# Substitutions in a nanobody designed against a Desulfovibrio isochorismatase

Target, isochorismatase from Desulfovibrio: MKLFTTCVMACLLLFAPHAATAEYRDILQEWGAVQVPEKPPVQAVSVDHSTTALLILDIEELTCNEERRPRCLETVPRIEALMRKARNAGMPVIYSLTTRGTRESILPPVTPRQIDPVVQSSVDKFFNTPLAAILDDMRIKAVIVTGTAAHGAVLHTATGAAQRGLQVILPVDALSASSLYIEQAAVWLLHTGPATSQRLILTRTADISVQ

Starting nanobody, numbered sequentially along the chain: QVQLVESGGGPVEAGGSLRLSCAASGRDASKATVAWFRQAPGKEREFLSVLFSWSDTPSIADSVKGRFTMSRDPAKITVYLQMNGLKPEDTAVYYCAAVPRYRPSSPNIDDDFDDWGQGTQVTVSS

A model of the two together, with the target as the first chain:
């Protein structure tokens, strides 16, 4: 490199160095160089109680506790307030369980009424459940998606709803995972996703009004 | 409209069993969501169980869970309430109710149902 550096002093001033290092690098090689995107905007939203359902996904003793997901516990009062708002307006509330859950494992602040629908699946709450039929029977056009985990039940069920032509309302203070990175990634994927971006509204629980 | 007729009530001794029937007829009877309620003398009507149009598994009220079960015979458009371990406090008029498209939107569960049977008396002696 000594002879090359000395001989090409004038030529190096004419050549952009970008051509000497234009080698493909996979995403794991680029991992440390990834920039965090600008946070997406949130907005207030008004929903029609007659065509909207509140989904409360997997808020259970096993998924939503101090050891596994302390941030899930922080979302519970916010989900409870939204649930009360929904019930007062006559908007349906629908629950999901993990494969290990029972109706009794749902955390007390968000307890289902005996007549509230409950579906059970490992991740995507539409998969092998009556959720699509329930929403169609109720003539639902929009869903408010809450619960845990952000990259599991929330991401996959919100995507499934959007792919079925539903408006998806995502209160960012009503979802959780075991890390902020997971929560951020799930929100970003829904915000930018080809299946979801045009049907997604990001909001906060207090900024949802029910008409 | 769904027309509903309850039957199978009557006197029974404490600890005994009864099976109530709800015969449904009319347009959409086979596809309706059906529920059982009861009303004891001087009390508000009480929800007991529901069988949603989209499910073959009933939801049972906590007050009677383990003693009461609910089922449907799709071939005959008949819904049953099986009552076991009956107690004097189970004495009531029992109603079935139906709605073609269930939407749990009302604070009073009764208001979610469009059509009601006339009721059948169950009397549990001590």
């Amino acid at each position: 490199m000594k002879l090359f550096t000395t001989c090409v002093m004038a030529c190096l001033l004419l050549f952009a160095p970008h051509a000497a290092t234009a080698e493909y690098r996979d995403i794991l090689q680029e991992w440390g160089a990834v920039q965090v995107p600008e946070k997406p905007p949130v907005q207030a939203v008004s929903v029609d109680h007659s065509t909207t359902a509140l989904l409360i996904l997997d808020i259970e003793e096993l998924t939503c506790n101090e050891e596994r997901r302390p941030r899930c516990l922080e979302t519970v009062p916010r989900i409870e307030a939204l649930m009360r708002k929904a019930r007062n307006a006559g908007m349906p509330v629908i629950y999901s369980l993990t494969t290990r859950g029972t109706r009794e494992s749902i955390l007390p602040p968000v307890t289902p009424r005996q007549i509230d629908p409950v579906v059970q699946s490992s991740v995507d709450k539409f998969f092998n459940t009556p959720l699509a039929a329930i929403l169609d029977d109720m003539r639902i056009k929009a869903v408010i998606v809450t619960g845990t985990a952000a990259h599991g039940a929330v991401l996959h069920t919100a995507t499934g709803a959007a792919q079925r032509g539903l408006q998806v309302i995502l209160p960012v203070d009503a979802l959780s995972a075991s890390s902020l990175y997971i929560e951020q990634a799930a929100v970003w994927l829904l915000h930018t996703g080809p299946a979801t971006s045009q049907r997604l509204i990001l909001t906060r629980t207090a900024d949802i009004s029910v008409q | 409209q769904v027309q509903l007729v309850e039957s199978g009530g009557g006197p029974v001794e404490a600890g005994g069993s009864l099976r109530l029937s709800c015969a449904a007829s009319g347009r959409d009877a086979s596809k309706a969501t059906v529920a059982w309620f009861r009303q004891a003398p001087g009390k508000e009507r009480e929800f007991l169980s529901v069988l949603f149009s989209w499910s073959d598994t009933p939801s049972i009220a906590d007050s009677v869970k383990g003693r009461f079960t609910m089922s449907r015979d799709p071939a005959k458009i008949t819904v049953y309430l099986q009552m076991n371990g009956l107690k004097p406090e189970d004495t009531a008029v029992y109603y079935c109710a139906a709605v073609p498209r269930y939407r749990p939107s009302s604070p009073n569960i009764d208001d979610d149902f469009d059509d009601w049977g006339q009721g059948t008396q169950v009397t549990v002696s001590s």

All structures and binding effects described here are model predictions, and experiments might show otherwise.

1. Y102F alters a CDR3 residue that rests against target I115. The substitution is predicted to be advantageous, and this variant becomes the current lead. F102 still meets I115, while binder F52 draws back from it. Removing the hydroxyl may suit this nonpolar surface, although the contacts show no clear source for the gain.

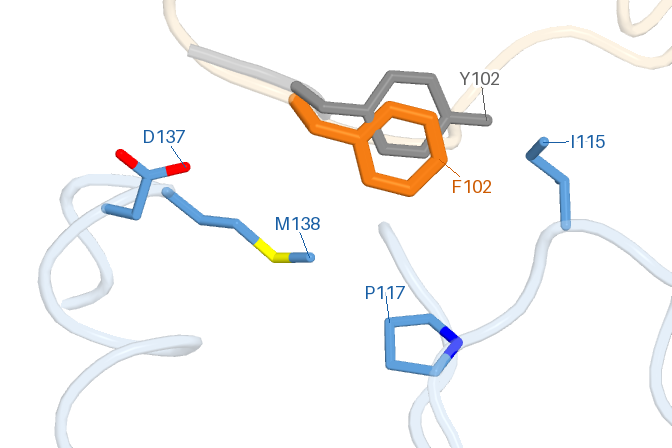
Y102F beside target I115, P117, D137 and M138, with the old side chain gray, the new one orange and target residues blue. Throughout, dashed lines are the polar contacts of just the one model drawn; the text counts only contacts that most of the models share.

2. F52L in CDR2 and F113L in CDR3 replace two rings that only graze target I115. The result is a large predicted loss, and the variant cannot be placed reliably on the target. The rings may support the binding loops in ways that leucine cannot, but their effects are not separable here.

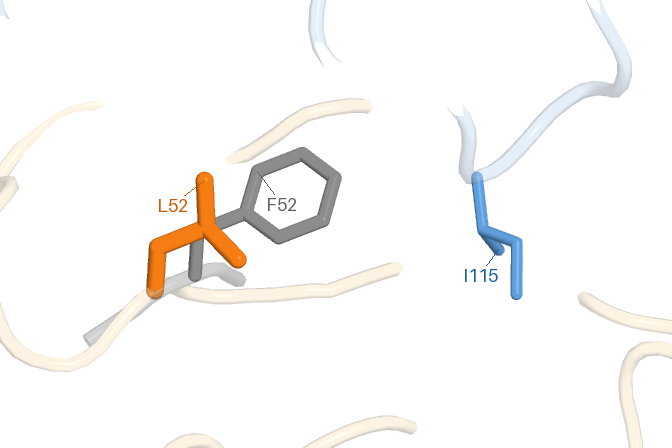
F52L near target I115.

3. S105W enlarges a CDR3 serine lying against target G90. This is predicted to be damaging. The tryptophan also lies on G90 and finds no new partner, which suggests that this loop offers no pocket for a bulky ring.

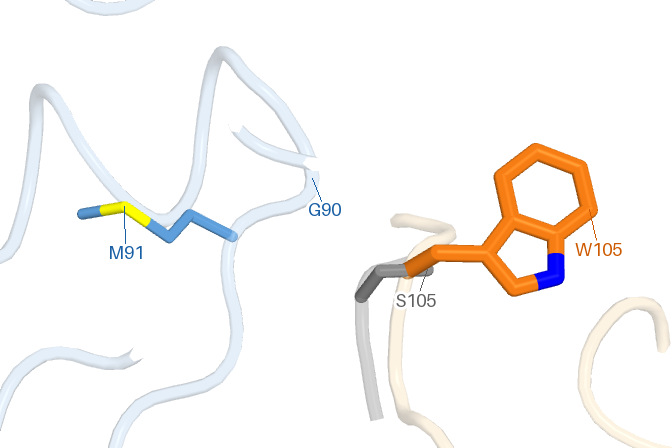
S105W with target G90 and M91.

4. S105R changes the same serine and is paired with D112Y, which removes a CDR3 salt bridge to target R113. Together they give a predicted gain, and both enter the current lead. R105 only brushes G90, whereas Y112 hydrogen-bonds to R113 and packs against target I115. Binder D62, R101 and F102 pick up contacts with target Q114, D137 and M138, respectively. Binder P104 and S106 lose their backbone hydrogen bonds to R113, and binder R103 leaves target P92. Tyrosine's combination of a polar tip and a nonpolar ring plausibly helps, but neither substitution is tested alone.

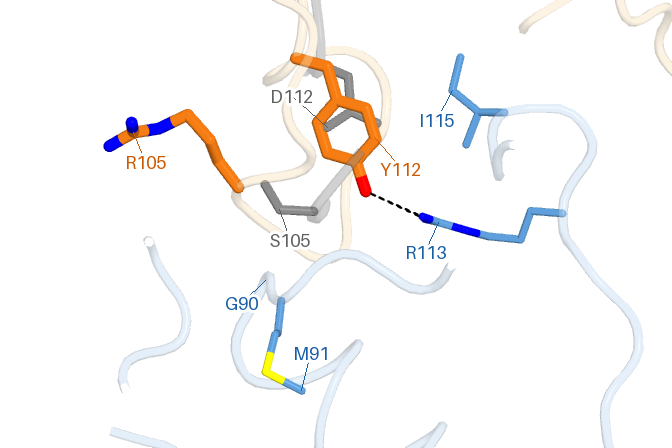
S105R and D112Y with target G90, M91, R113 and I115.

5. S59D replaces a CDR2 serine that hydrogen-bonds to the backbone of target Q114. A predicted loss follows. D59 gives up that bond and makes only marginal contact with target R103. Binder V50 also loses target I115, D62 loses its bond to Q114, and K65 loses its salt bridge to target E104. Aspartate normally cannot donate a side-chain hydrogen bond, which may explain its poor fit, and its charge may be unwelcome near E104.

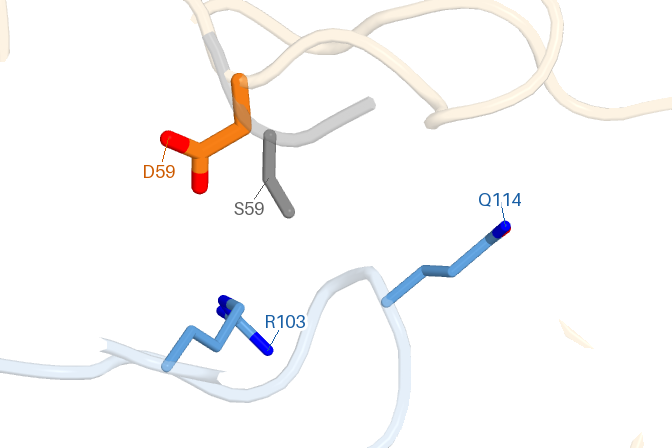
S59D with target R103 and Q114.

6. F113S removes a CDR3 ring that, in the current lead, sits against target I115. It is predicted to be severely damaging, and no dependable binding arrangement emerges. Because the substitution is made alone, it shows that this position matters. The ring probably helps enclose I115, supports the fold of CDR3, or both.

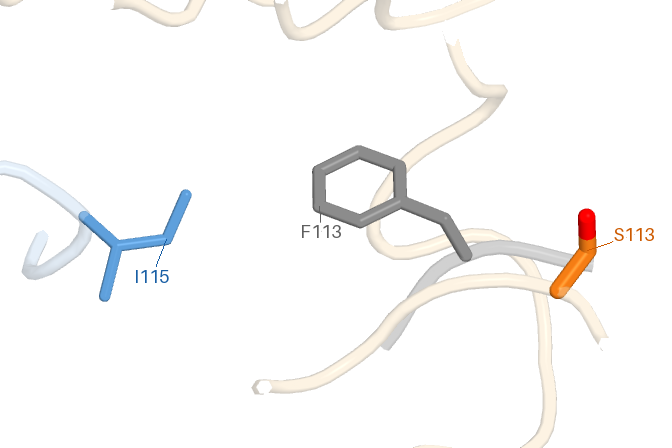
F113S and target I115, with the variant overlaid on the current lead's pose.

7. F102Y restores the hydroxyl to a residue that now contacts target I115, P117 and M138 and bonds through its backbone to target D137. The change is predicted to be tolerated, and the current lead keeps F102. Y102 retains the I115, M138 and D137 contacts, loses P117 and adds a hydrogen bond to the I115 backbone. That bond may offset the lost packing, so the advantage of phenylalanine in variant 1 seems to depend on context.

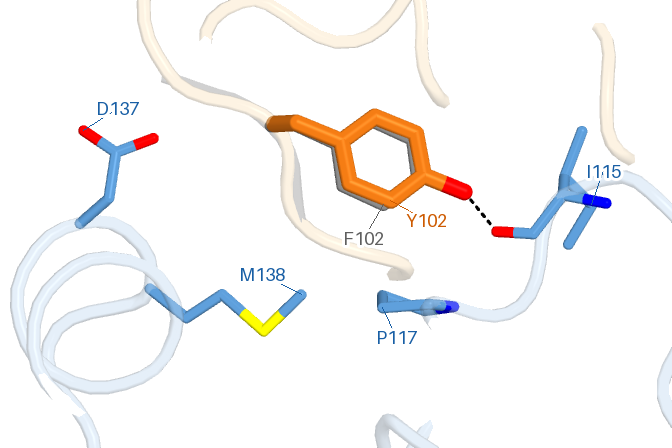
F102Y among target I115, P117, D137 and M138.

8. S53R in CDR2 and R105E in CDR3 alter residues in faint contact with target D137 and G90, respectively. The pair is predicted to be damaging. R53 forms a salt bridge with D137, E105 remains at the fringe of G90, and binder R103 no longer packs against target M138. The new ion pair is evidently not enough, though either substitution could be responsible for the loss.

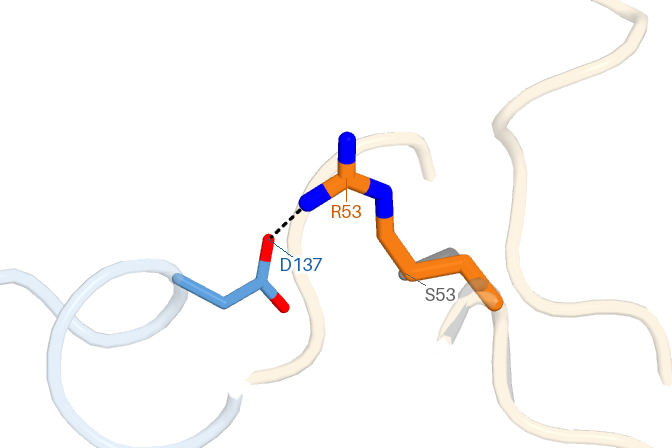
S53R beside target D137.

9. S59N changes the serine bonded to the target Q114 backbone, while R101K changes a CDR3 arginine that forms a salt bridge with target D137 but also lies against the like-charged target R139. The predicted gain is large, and the current lead takes on both substitutions. N59 keeps the hydrogen bond and adds packing on Q114. K101 touches D137 without the salt bridge and is clear of R139. Binder R105 now bonds through its backbone to target H49 and rests on target S50, while binder D62 releases Q114. A closer fit at Q114 and reduced repulsion from R139 are both plausible contributors.

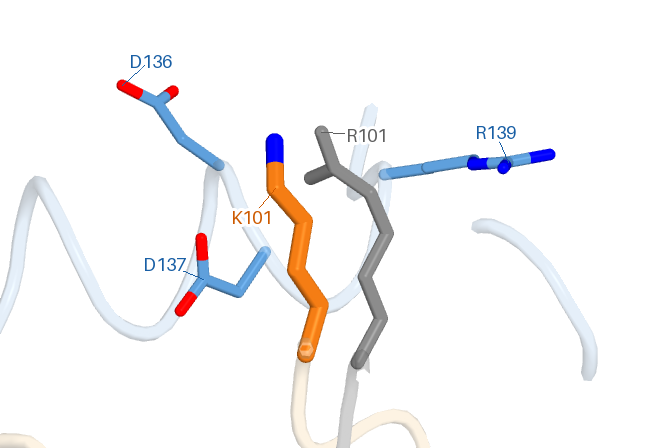
R101K with target D136, D137 and R139.

10. F52V shrinks a ring that now lies on target I115 and P117, and R105N replaces the arginine at target H49 and S50. This variant is predicted to be strongly damaging. V52 keeps the same partners, but N105 moves to target G90 and the nanobody shifts. Binder F47 and V50 leave I115, with V50 moving to target Q114, and binder W54 trades P117 for target A133 and a hydrogen bond to D137. The looser enclosure of I115 may account for the loss, whichever substitution causes it.

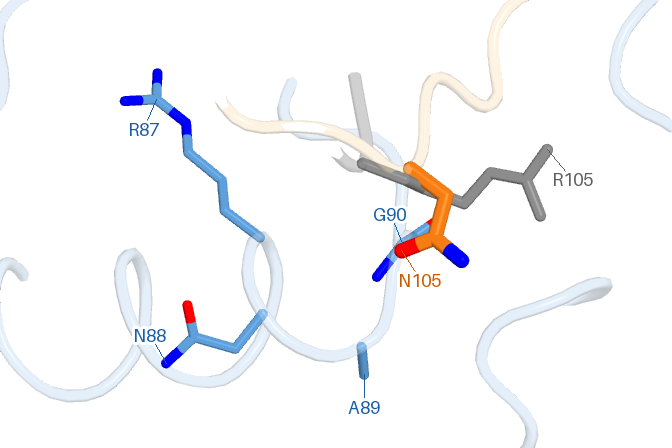
R105N with target R87, N88, A89 and G90, the earlier binder overlaid on the new pose.

11. A32L alters a CDR1 residue with no consistent target contact, and F102Y revisits the ring on target I115, P117 and M138. The combination is predicted to be tolerated, with essentially no change, and is not carried forward. L32 remains off the interface. Y102 again bonds to the I115 backbone and this time packs on P117 and M138, consistent with either ring fitting here.

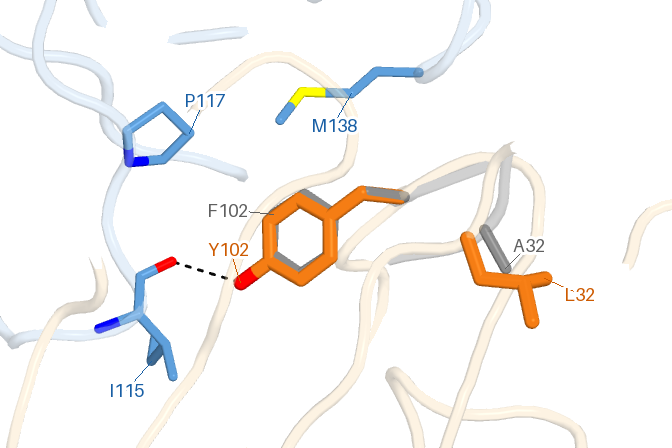
F102Y and A32L, shown with target I115, P117 and M138.

12. W54G removes the CDR2 ring covering target P117, P130 and I134, and N59E replaces the asparagine bonded to target Q114. A large predicted loss results, with no well-defined complex. Glycine cannot cover that nonpolar patch, and glutamate may share the drawback of aspartate in variant 5, so both substitutions are suspect.

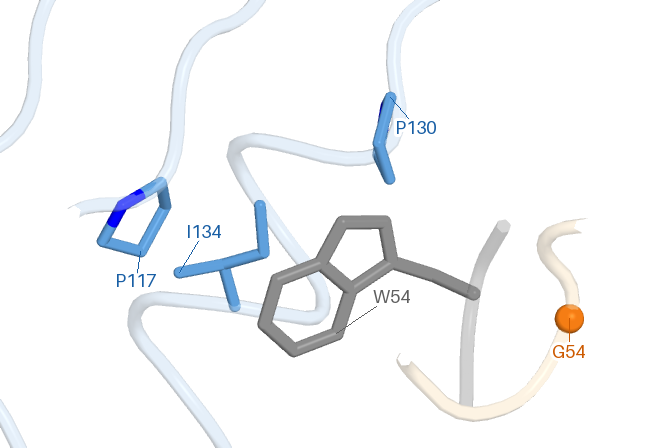
W54G with target P117, P130 and I134, the variant overlaid on the current lead's pose.

13. F102W enlarges the ring seated among target I115, P117 and M138. The model predicts a large loss. W102 retains only I115, and the adjacent binder R103 loses its hydrogen bonds to the backbones of target S50 and M138, coming to rest on target D137. The indole is probably too large for a site that accepts phenylalanine or tyrosine.

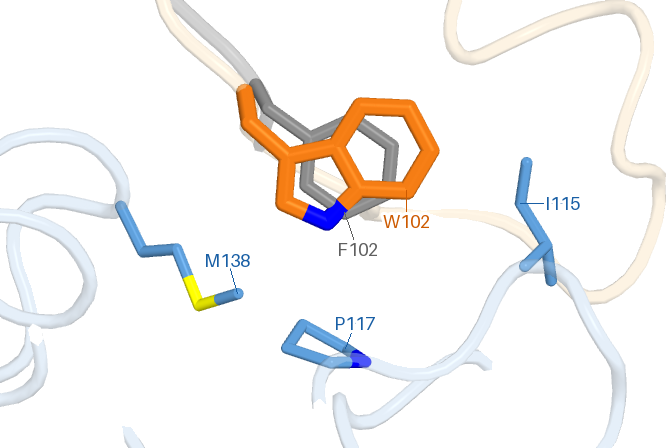
F102W with target I115, P117 and M138.

14. F102W is combined with F113L, changing two CDR3 rings that both contact target I115. The variant is predicted to be severely damaging. Unlike F102W alone, it has no reliable placement, which suggests that leucine at binder position 113 further unsettles an already disturbed interface.

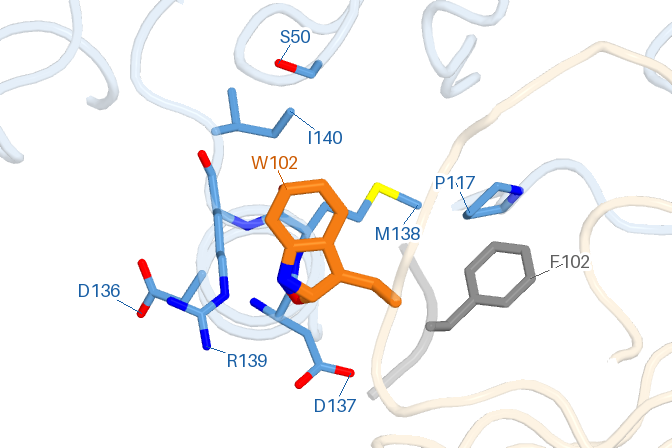
F102W with target S50, P117 and residues D136 to I140.

15. F52Y and F102P alter two rings that share target I115 and P117, with F102 also reaching target M138. The outcome is a large predicted loss, and the binding mode becomes uncertain. Proline removes the aromatic surface and constrains the CDR3 backbone, a likely cause, although the added hydroxyl at position 52 could contribute.

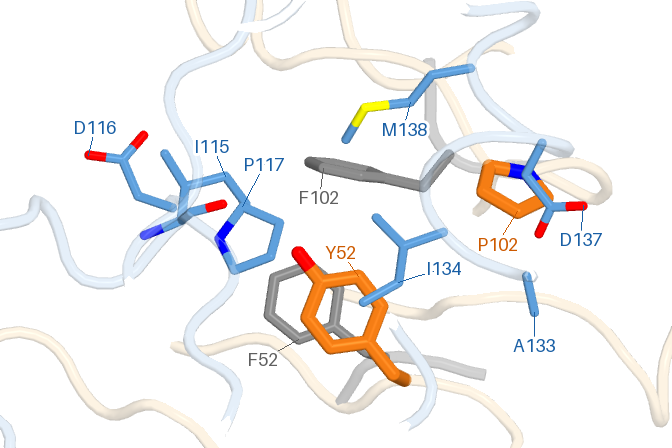
F102P and F52Y with target I115, P117, I134 and M138, the variant overlaid on the current lead's pose.

16. F52M accompanies F102P at the same two positions over target I115 and P117. This pair is also predicted to be strongly damaging and yields no trustworthy complex. The shared proline is the simplest explanation for variants 15 and 16, but neither tests position 52 independently.

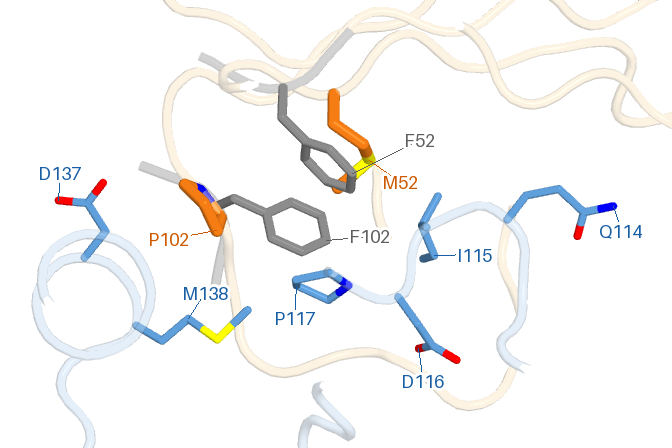
F102P and F52M with target Q114, I115, P117 and M138.

17. N59L replaces the side chain bonded to target Q114, and R105P replaces the residue whose backbone bonds to target H49. The predicted loss is large, and the model does not settle on a pose. Leucine has no polar side-chain group and proline has no backbone NH, so either could remove an anchoring hydrogen bond.

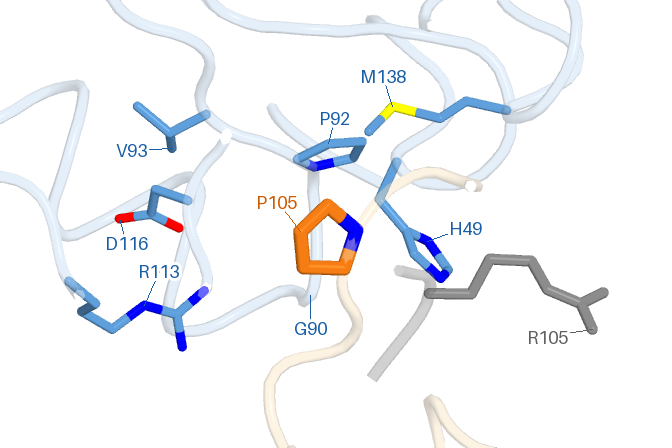
R105P with target H49, G90, P92 and M138, the variant overlaid on the current lead's pose.

18. N59S and R105T place small hydroxyl-bearing residues at the same contacts with target Q114, H49 and S50. The pair is predicted to be damaging. S59 preserves both the bond and the packing at Q114, while T105 lies on target S50 and P92 without bonding to H49. That missing bond may explain the loss, although the two substitutions are not separated.

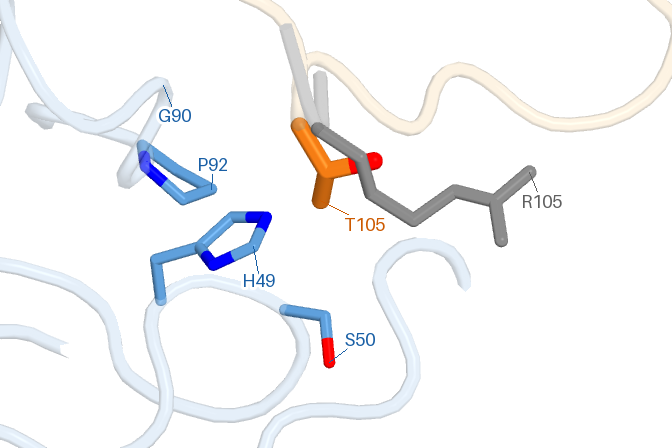
R105T with target H49, S50, G90 and P92.

The best design overall is variant 9, which carries S59N, R101K, Y102F, S105R and D112Y. It shows a large predicted gain over the starting nanobody, and its interface is modelled with confidence.

Final sequence: QVQLVESGGGPVEAGGSLRLSCAASGRDASKATVAWFRQAPGKEREFLSVLFSWSDTPNIADSVKGRFTMSRDPAKITVYLQMNGLKPEDTAVYYCAAVPKFRPRSPNIDDYFDDWGQGTQVTVSS

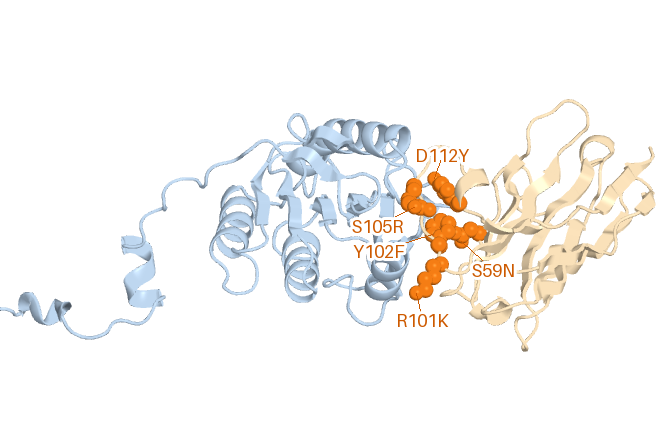
The final complex, with the target pale blue, the binder pale orange and side chains that differ from the start as orange spheres.

The predictions favor a binder that surrounds target I115 with nonpolar side chains, here F47, V50, F52, F102, I109, Y112 and F113, and covers target P117, P130 and I134 with a large ring such as W54. The evidence is most direct at binder position 113, where serine cannot replace phenylalanine, and at 102, which accepts phenylalanine or tyrosine but not tryptophan. Keeping F52 and W54 and avoiding proline at 102 also appear prudent, though these inferences rest on paired substitutions.

Around this core, the predictions favor a small, neutral hydrogen-bonding residue at binder position 59 for the target Q114 backbone, and disfavor acids there. The best design also has tyrosine at 112 against target R113, lysine at 101 beside target D137 and clear of R139, and a salt bridge from K65 to target E104. Its R103 and R105 tie CDR3 to target H49, S50 and M138 through hydrogen bonds involving the backbone. Tryptophan at 105 is disfavored, as is every tested pair that removes R105. Salt bridges alone are a poor guide on this surface, since the variant that adds one from R53 is a predicted loss and two of the predicted gains give one up.